The starting design was an antibody Fv modelled against a nonstructural protein from unclassified Microviridae, possibly a single domain of it, with both antibody chains touching the target. Every structure and binding effect here is a computational prediction, with no experimental measurement behind it.

Target sequence: MKHAVFSVRDTCVGSFLLPMFFQNGAAAVRALGDAVNRPDKDNNFHQHPEHYQLYRVGDFDDETGMLESQVPEFLVDCQSLVR

Starting design: VH: QVQLVESGGGLVKPGGSLRLSCAASGFSFRKHWMNWVRQAPGKGLEWVGRINTKMFNYTTDHAAPVKGRFAISRDDSENTLYLQMNSLKTEDTAVYYCTTAIYQLIEGGYIFSMVWGQGTMVTVSS VL: DIQMTQSPSSLSASVGDRVTITCRAGQSVNDDLNWYQQKPGKAPKLLIYAADDHGSGVPSRFSGSGSGTDFTLTISSLQREDFATYYCQQLYSLWSFGGGTKVEIK

Co-folded model of the target and the binder:
Amino acid sequence: MKHAVFSVRDTCVGSFLLPMFFQNGAAAVRALGDAVNRPDKDNNFHQHPEHYQLYRVGDFDDETGMLESQVPEFLVDCQSLVR
Amino acid sequence: QVQLVESGGGLVKPGGSLRLSCAASGFSFRKHWMNWVRQAPGKGLEWVGRINTKMFNYTTDHAAPVKGRFAISRDDSENTLYLQMNSLKTEDTAVYYCTTAIYQLIEGGYIFSMVWGQGTMVTVSS
Amino acid sequence: DIQMTQSPSSLSASVGDRVTITCRAGQSVNDDLNWYQQKPGKAPKLLIYAADDHGSGVPSRFSGSGSGTDFTLTISSLQREDFATYYCQQLYSLWSFGGGTKVEIK
Repeated sequence: MKHAVFSVRDTCVGSFLLPMFFQNGAAAVRALGDAVNRPDKDNNFHQHPEHYQLYRVGDFDDETGMLESQVPEFLVDCQSLVR
Repeated sequence: QVQLVESGGGLVKPGGSLRLSCAASGFSFRKHWMNWVRQAPGKGLEWVGRINTKMFNYTTDHAAPVKGRFAISRDDSENTLYLQMNSLKTEDTAVYYCTTAIYQLIEGGYIFSMVWGQGTMVTVSS
Repeated sequence: DIQMTQSPSSLSASVGDRVTITCRAGQSVNDDLNWYQQKPGKAPKLLIYAADDHGSGVPSRFSGSGSGTDFTLTISSLQREDFATYYCQQLYSLWSFGGGTKVEIK
């Protein structure tokens, strides 16, 4: 089975955070949306949603152990996920 | 209000050239991959190619039948996508659509949407 | 290039019938699969994304299932407005579409 790989880009630093696994883009967007709307002072997604962007960056195949990259595909800004 | 509008279609002879335009509004055009899809009369949908964003150097991918003949470009300041078609063949006759995927916040959560234009007709005929 | 084999190419059905359309990918596309409805002279309309999620405003009689290589669109009770052509699309890699299924009344 292949697992989609996502990462959040920090636009202030110009780098991607450690990757995460979700079933698909819709699941990643829902999870990130929940994180963006959690009102903790130490939650940078909530404090500065305008700095973060979600991308799909590859796949991991759990049968072969292969990690397959792709040119990152933009999904959504964290700012657009603020409820 | 998310909208894509194609233009530039028409009648052209085999071996000719034509440039299509796609005007975007209502979403952050400069951040999205943009795609061209075509549909020959009475036939199915066929992906033509795509173009990436400035951050990834506007790299492109093309379907095999059009590679080397079609070129995709974009002008982010004008929110416009282009398809330059050269060395046109009769089998390139189709309605051409521009399209992209977006995620939107709606009542009750987040939803995936596909944005399509209405299409522009290209006819390649003697 | 991932081949998408869609079947049947056409079918005839009556209002109220259960309709099933299948799509097979030449290799795994996970659940990165859309279903579209298209009426003559119109752009495709998204019905299902991520194999089984409903697009905006899509009636509950449309459902999708499957993952990997085998996918199904089901219309549980066909309505008069459902006579159209249906396409699957994989978005796992460079896009490709199935050949389409024309659904006709009677």

Residues are numbered sequentially along each chain. From CDR-H3, heavy-chain Y103 lay between a target helix and strand, while Y110 reached along the helix toward the target's C terminus. CDR-H1 and CDR-H2 covered target V71 to D77 and touched R9 and F16. The light chain made mostly polar contacts with target K2, Q23, N24, R56 and D59. Each candidate was built from, and compared with, the best design so far, called the reference.

The first candidate, heavy-chain W33R/Y103W, was predicted to bind worse. In CDR-H1, tryptophan had packed against target V71 and E73, whereas arginine formed a salt bridge with E73 and a hydrogen bond to the V71 backbone. W103 covered the same patch as tyrosine (target G25, A26, V29, L75 and V76) but lacked its hydrogen bond to the A26 backbone. Heavy-chain L105 also left target R83. These losses may have outweighed the new charge pair.

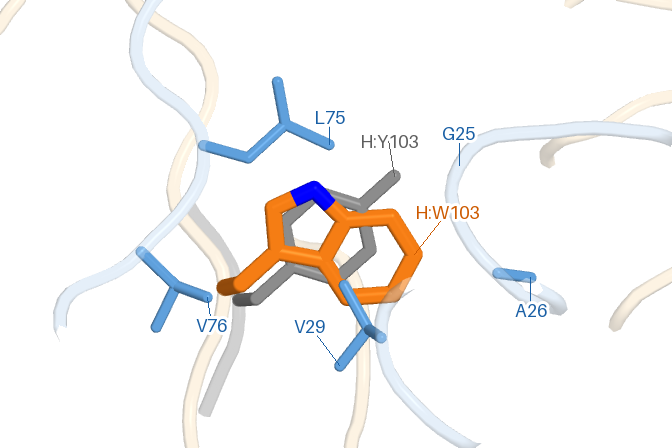
Heavy-chain Y103W beside target G25, A26, V29, L75 and V76, with the old side chain gray, the new one orange and the target blue. The close-ups each come from a single predicted structure, whose polar contacts are dashed; only those that persist from model to model count as bonds in the text.

With heavy-chain H32Y/A101S and light-chain D31T, predicted affinity rose. Y32 rested on target F74 as histidine had, and S101 only grazed E73. In CDR-L1, threonine kept the hydrogen bond to target N24 and gave up the one to Q23, while light-chain Y92 gained a backbone hydrogen bond with R56. A larger ring against F74 might have helped, as might a neutral residue by N24. All three swaps entered the reference.

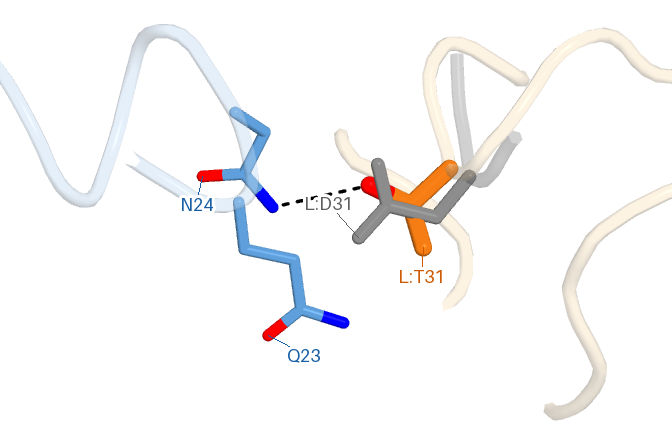
Light-chain D31T with target Q23 and N24.

Heavy-chain Y103H with light-chain T31V was far inferior by the score. No reliable pose emerged, so there were no new contacts to read. Histidine offers less nonpolar surface than tyrosine, and valine lacks the hydroxyl with which threonine could bond to target N24. Either might have been responsible.

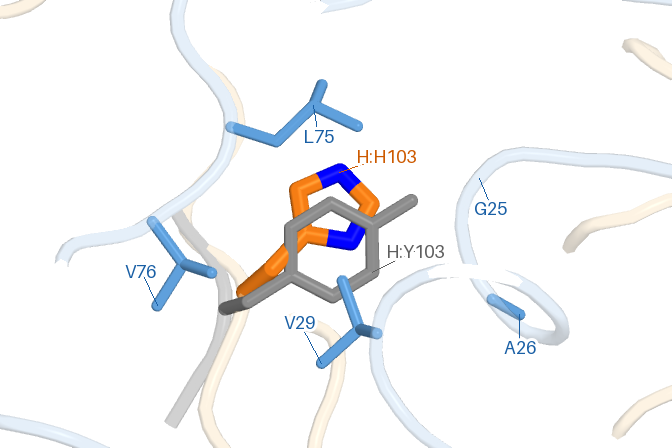
Heavy-chain Y103H with target G25, A26, V29, L75 and V76.

The modelled interaction got weaker with heavy-chain Y103W/Y110H. Tryptophan again kept the packing without the bond to target A26. Y110 had lain against target V29, G33 and L81 and hydrogen-bonded to N37, R83 and the L81 backbone, but histidine made no lasting contact. Heavy-chain I111 moved onto the helix, apparently without making up the difference. The shorter ring probably could not reach tyrosine's partners.

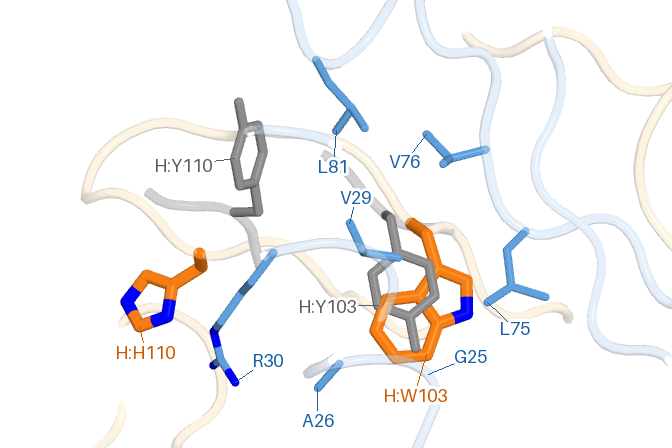
Heavy-chain Y103W/Y110H with target G25, A26, V29, R30, L75, V76 and L81.

Heavy-chain W33K and light-chain D32E together made predicted affinity fall sharply. The reference tryptophan touched target V71 and E73 and bonded to the P72 backbone, whereas lysine only lay against E73, without a salt bridge. E32 preserved the salt bridge to target R56, but light-chain Y92 lost its bond to that residue and heavy-chain F56 left target Y55. Positive charge at 33 did not guarantee pairing, and the longer acid may have displaced its neighbours.

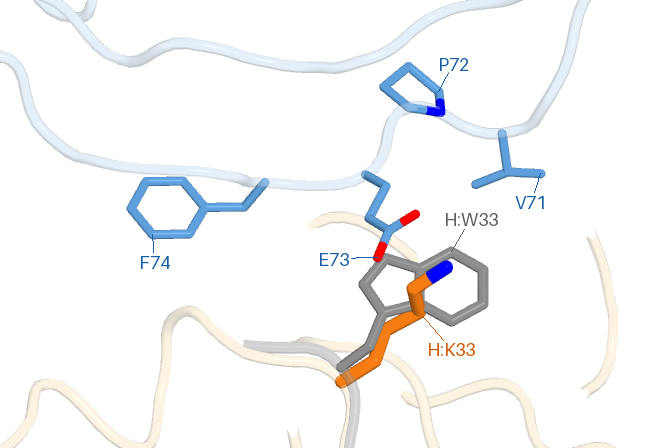
Heavy-chain W33K with target V71, P72, E73 and F74.

A candidate carrying heavy-chain M55Y and light-chain Y49V was predicted to bind far worse. Methionine in CDR-H2 had packed against target R9 and F16, and the framework tyrosine had just brushed A26. A rigid ring may have fitted poorly at 55, or valine may have left a gap near CDR-H3, but the complex was too uncertain to tell.

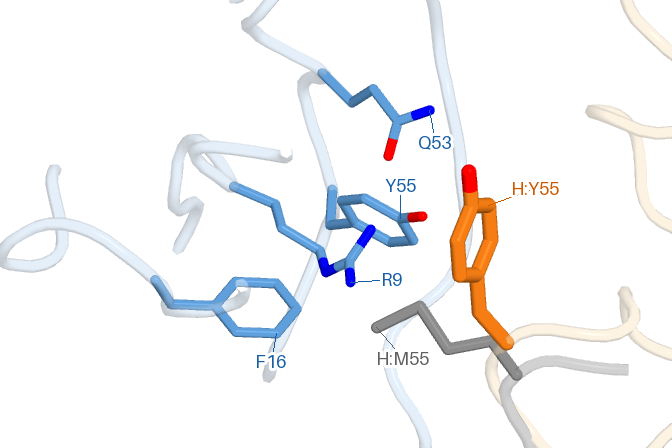
Heavy-chain M55Y with target R9, F16, Q53 and Y55.

Heavy-chain W33F/L105D proved inferior by the score. Phenylalanine stayed on target E73 but lost V71 and, having no ring NH, the hydrogen bond to P72. In CDR-H3, leucine had packed against target R83. Aspartate formed no salt bridge there and merely skimmed S80 to V82, so both positions seemed to surrender contacts for little return.

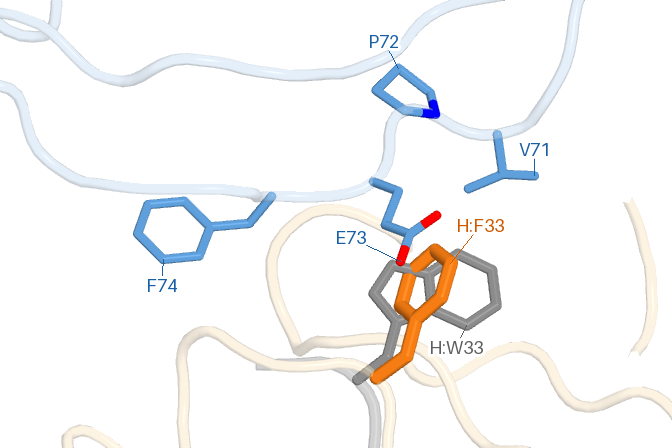
Heavy-chain W33F with target V71, P72, E73 and F74.

For heavy-chain W33R/F112L, the modelled interaction got stronger. Arginine lay along target E73 and bonded to the V71 backbone, replacing tryptophan's bond to P72. Light-chain Y92 gained packing on target R56. Position 112 made no steady target contact as either residue, so any effect was presumably indirect, through the shape of CDR-H3. Since W33R had also appeared in a losing candidate, its value may have depended on the surrounding residues. Both swaps were carried forward.

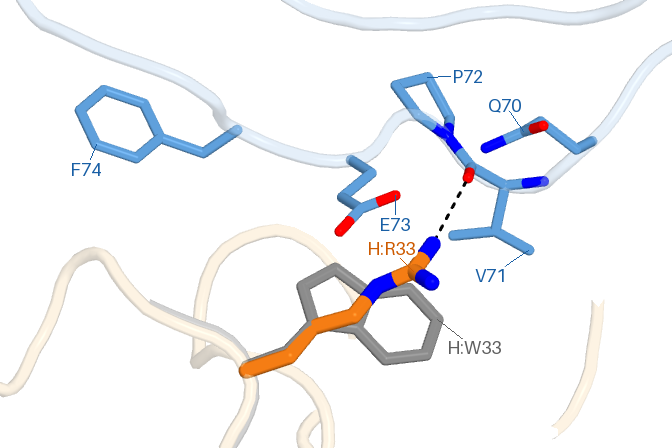
Heavy-chain W33R with target Q70, V71, P72, E73 and F74.

Predicted affinity dropped steeply with heavy-chain R33A and light-chain D32I. Alanine no longer reached target V71 or E73, and isoleucine exchanged the R56 salt bridge for packing on N24. Light-chain N30 also shifted, losing its packing on target K2 and bonding to the Q23 backbone. Stripping a polar anchor from each chain probably explained the drop.

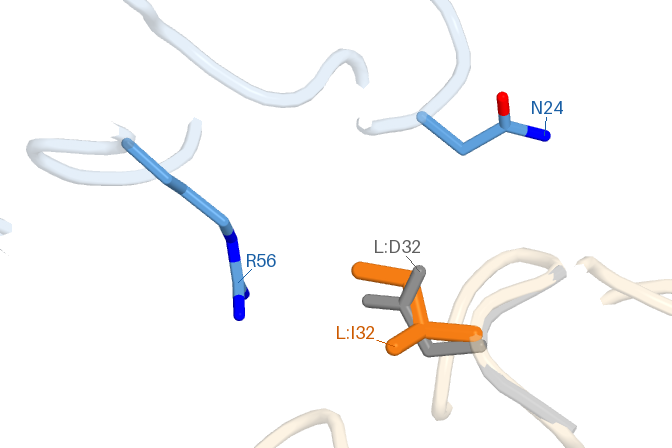
Light-chain D32I with target N24 and R56.

The pairing of heavy-chain Y32F and light-chain A50W was predicted to bind worse. Phenylalanine still packed against target F74. In CDR-L2, alanine had hardly touched target N24 and A26, whereas tryptophan pressed onto N24 and G25. Heavy-chain Y103 lost both G25 and A26, including its hydrogen bond, which suggested that the added bulk had crowded it off the start of the helix.

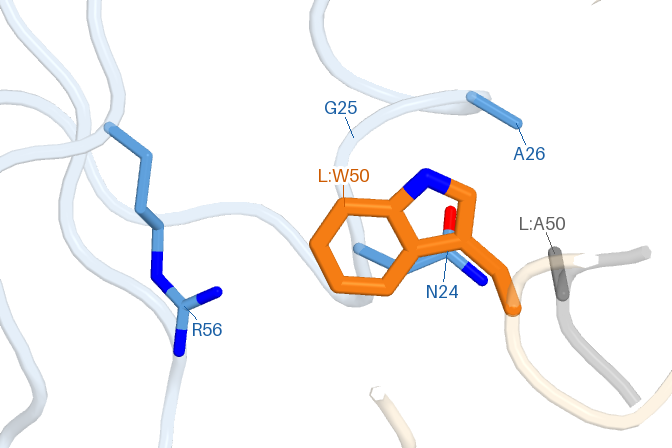
Light-chain A50W with target N24, G25, A26 and R56.

Heavy-chain Y103G with light-chain N30R/Y92F left the modelled interaction much weaker. The model gave no dependable placement, so the causes could only be inferred. Glycine removed the ring between helix and strand, arginine put positive charge where asparagine had met target K2, and phenylalanine lacked the hydroxyl available to bond with target D59.

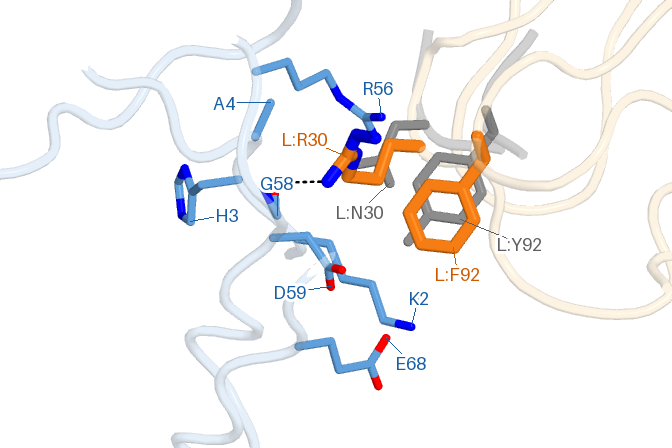
Light-chain N30R/Y92F with target K2, H3, A4, R56, G58, D59 and E68.

Light-chain N30S/T31V came out far inferior by the score. Asparagine had packed against target K2 and bonded to its backbone, while serine scarcely reached it. Valine touched target N24 but lost threonine's hydrogen bond there and its contact with Q23. Light-chain Y92 gained a bond to K2 but stopped packing on R56. CDR-L1 seemed to need its hydrogen bonds to hold this polar surface.

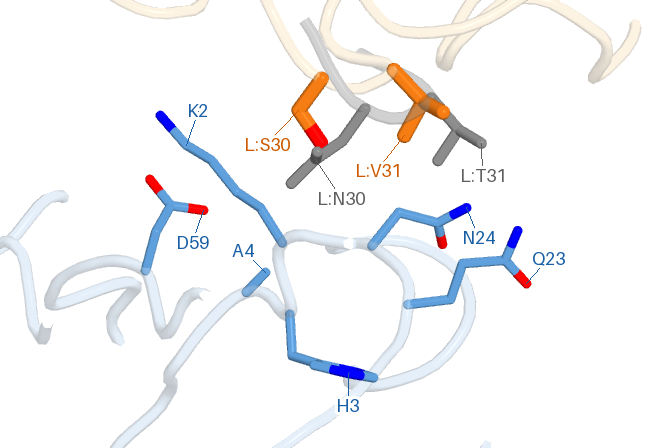
Light-chain N30S/T31V with target K2, H3, A4, Q23, N24 and D59.

Heavy-chain M55L with light-chain Y92L was predicted to bind better. L55 kept target R9 but left F16. In CDR-L3, L92 only brushed target R56 and D59, giving up tyrosine's packing and its bond to D59. Heavy-chain N52 gained contact with target V71, while R33 lost its bond to that backbone. These changes, mostly losses, did not explain the gain. The pair joined the reference.

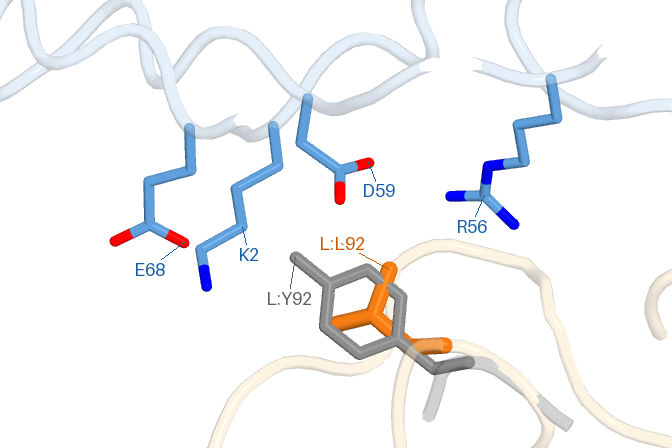
Light-chain Y92L with target K2, R56, D59 and E68.

Predicted affinity was essentially unchanged by heavy-chain Y103W with light-chain N30S. Tryptophan filled the usual patch without bonding to target A26, and serine this time kept the hydrogen bond to the K2 backbone. Heavy-chain Y110 lost target R30, and light-chain Y49 lost A26. That serine was tolerated here pointed toward T31V as the likelier liability in the earlier light-chain pair, although the background differed. The reference stood.

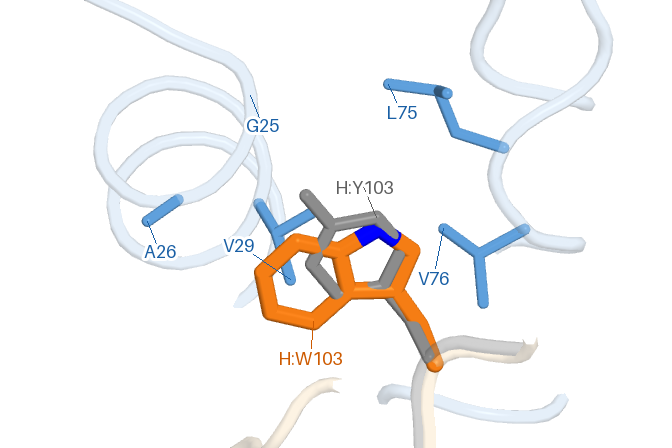
Heavy-chain Y103W with target G25, A26, V29, L75 and V76.

Heavy-chain Y103W/S113K was about level with the reference by the score, and was not kept. Neither serine nor lysine at 113 held a target contact. W103 again preserved the packing without the hydrogen bond, with the same losses at target R30 and A26, while heavy-chain R33 regained its bond to the V71 backbone. Tryptophan looked workable in this background, but offered no evident advantage.

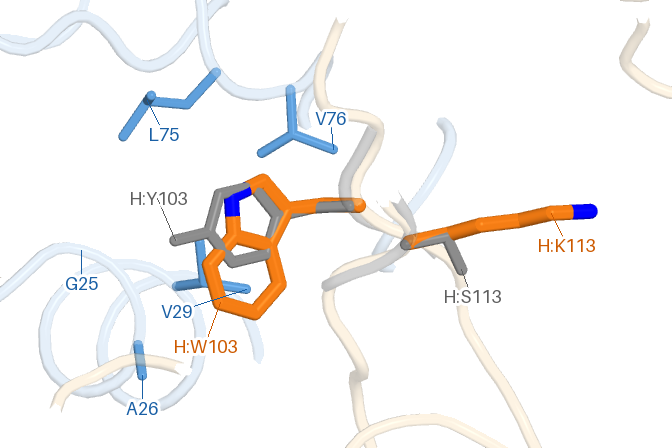
Heavy-chain Y103W/S113K with target G25, A26, V29, L75 and V76.

The best design overall carried heavy-chain H32Y/W33R/M55L/A101S/F112L and light-chain D31T/Y92L. It was predicted to bind far better than the start, with a confidently modelled interface in which heavy-chain R33 formed a salt bridge with target E73.

Final design: VH: QVQLVESGGGLVKPGGSLRLSCAASGFSFRKYRMNWVRQAPGKGLEWVGRINTKLFNYTTDHAAPVKGRFAISRDDSENTLYLQMNSLKTEDTAVYYCTTSIYQLIEGGYILSMVWGQGTMVTVSS VL: DIQMTQSPSSLSASVGDRVTITCRAGQSVNTDLNWYQQKPGKAPKLLIYAADDHGSGVPSRFSGSGSGTDFTLTISSLQREDFATYYCQQLLSLWSFGGGTKVEIK

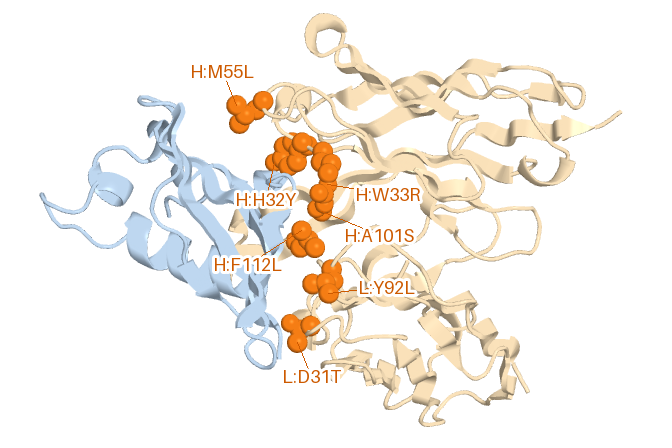
The whole final complex, with the target pale blue, the binder pale orange and side chains that differ from the start as orange spheres.

Because swaps always came in groups, preferences at single positions remained inferences. The predictions favored a large aromatic at heavy-chain 103 over target G25, A26, V29, L75 and V76, with tyrosine adding a backbone hydrogen bond, and a tyrosine at 110 to reach N37, L81 and R83. Along target V71 to D77, the favored heavy-chain residues were K31 paired with D77, Y32 on F74, R33 on E73 and F56 on V71 and P72. Leucines at heavy-chain 55 and 105 lay against target R9 and R83.

On the light chain, the predictions favored small hydrogen-bonding residues at 30 and 31 for target K2 and N24, and aspartate at 32 for R56, while leucine served at 92. They argued against small side chains at heavy-chain 33, 103 or 110, nonpolar ones at light-chain 31 or 32, and bulk at light-chain 50, where a new contact appeared to come at the expense of heavy-chain Y103.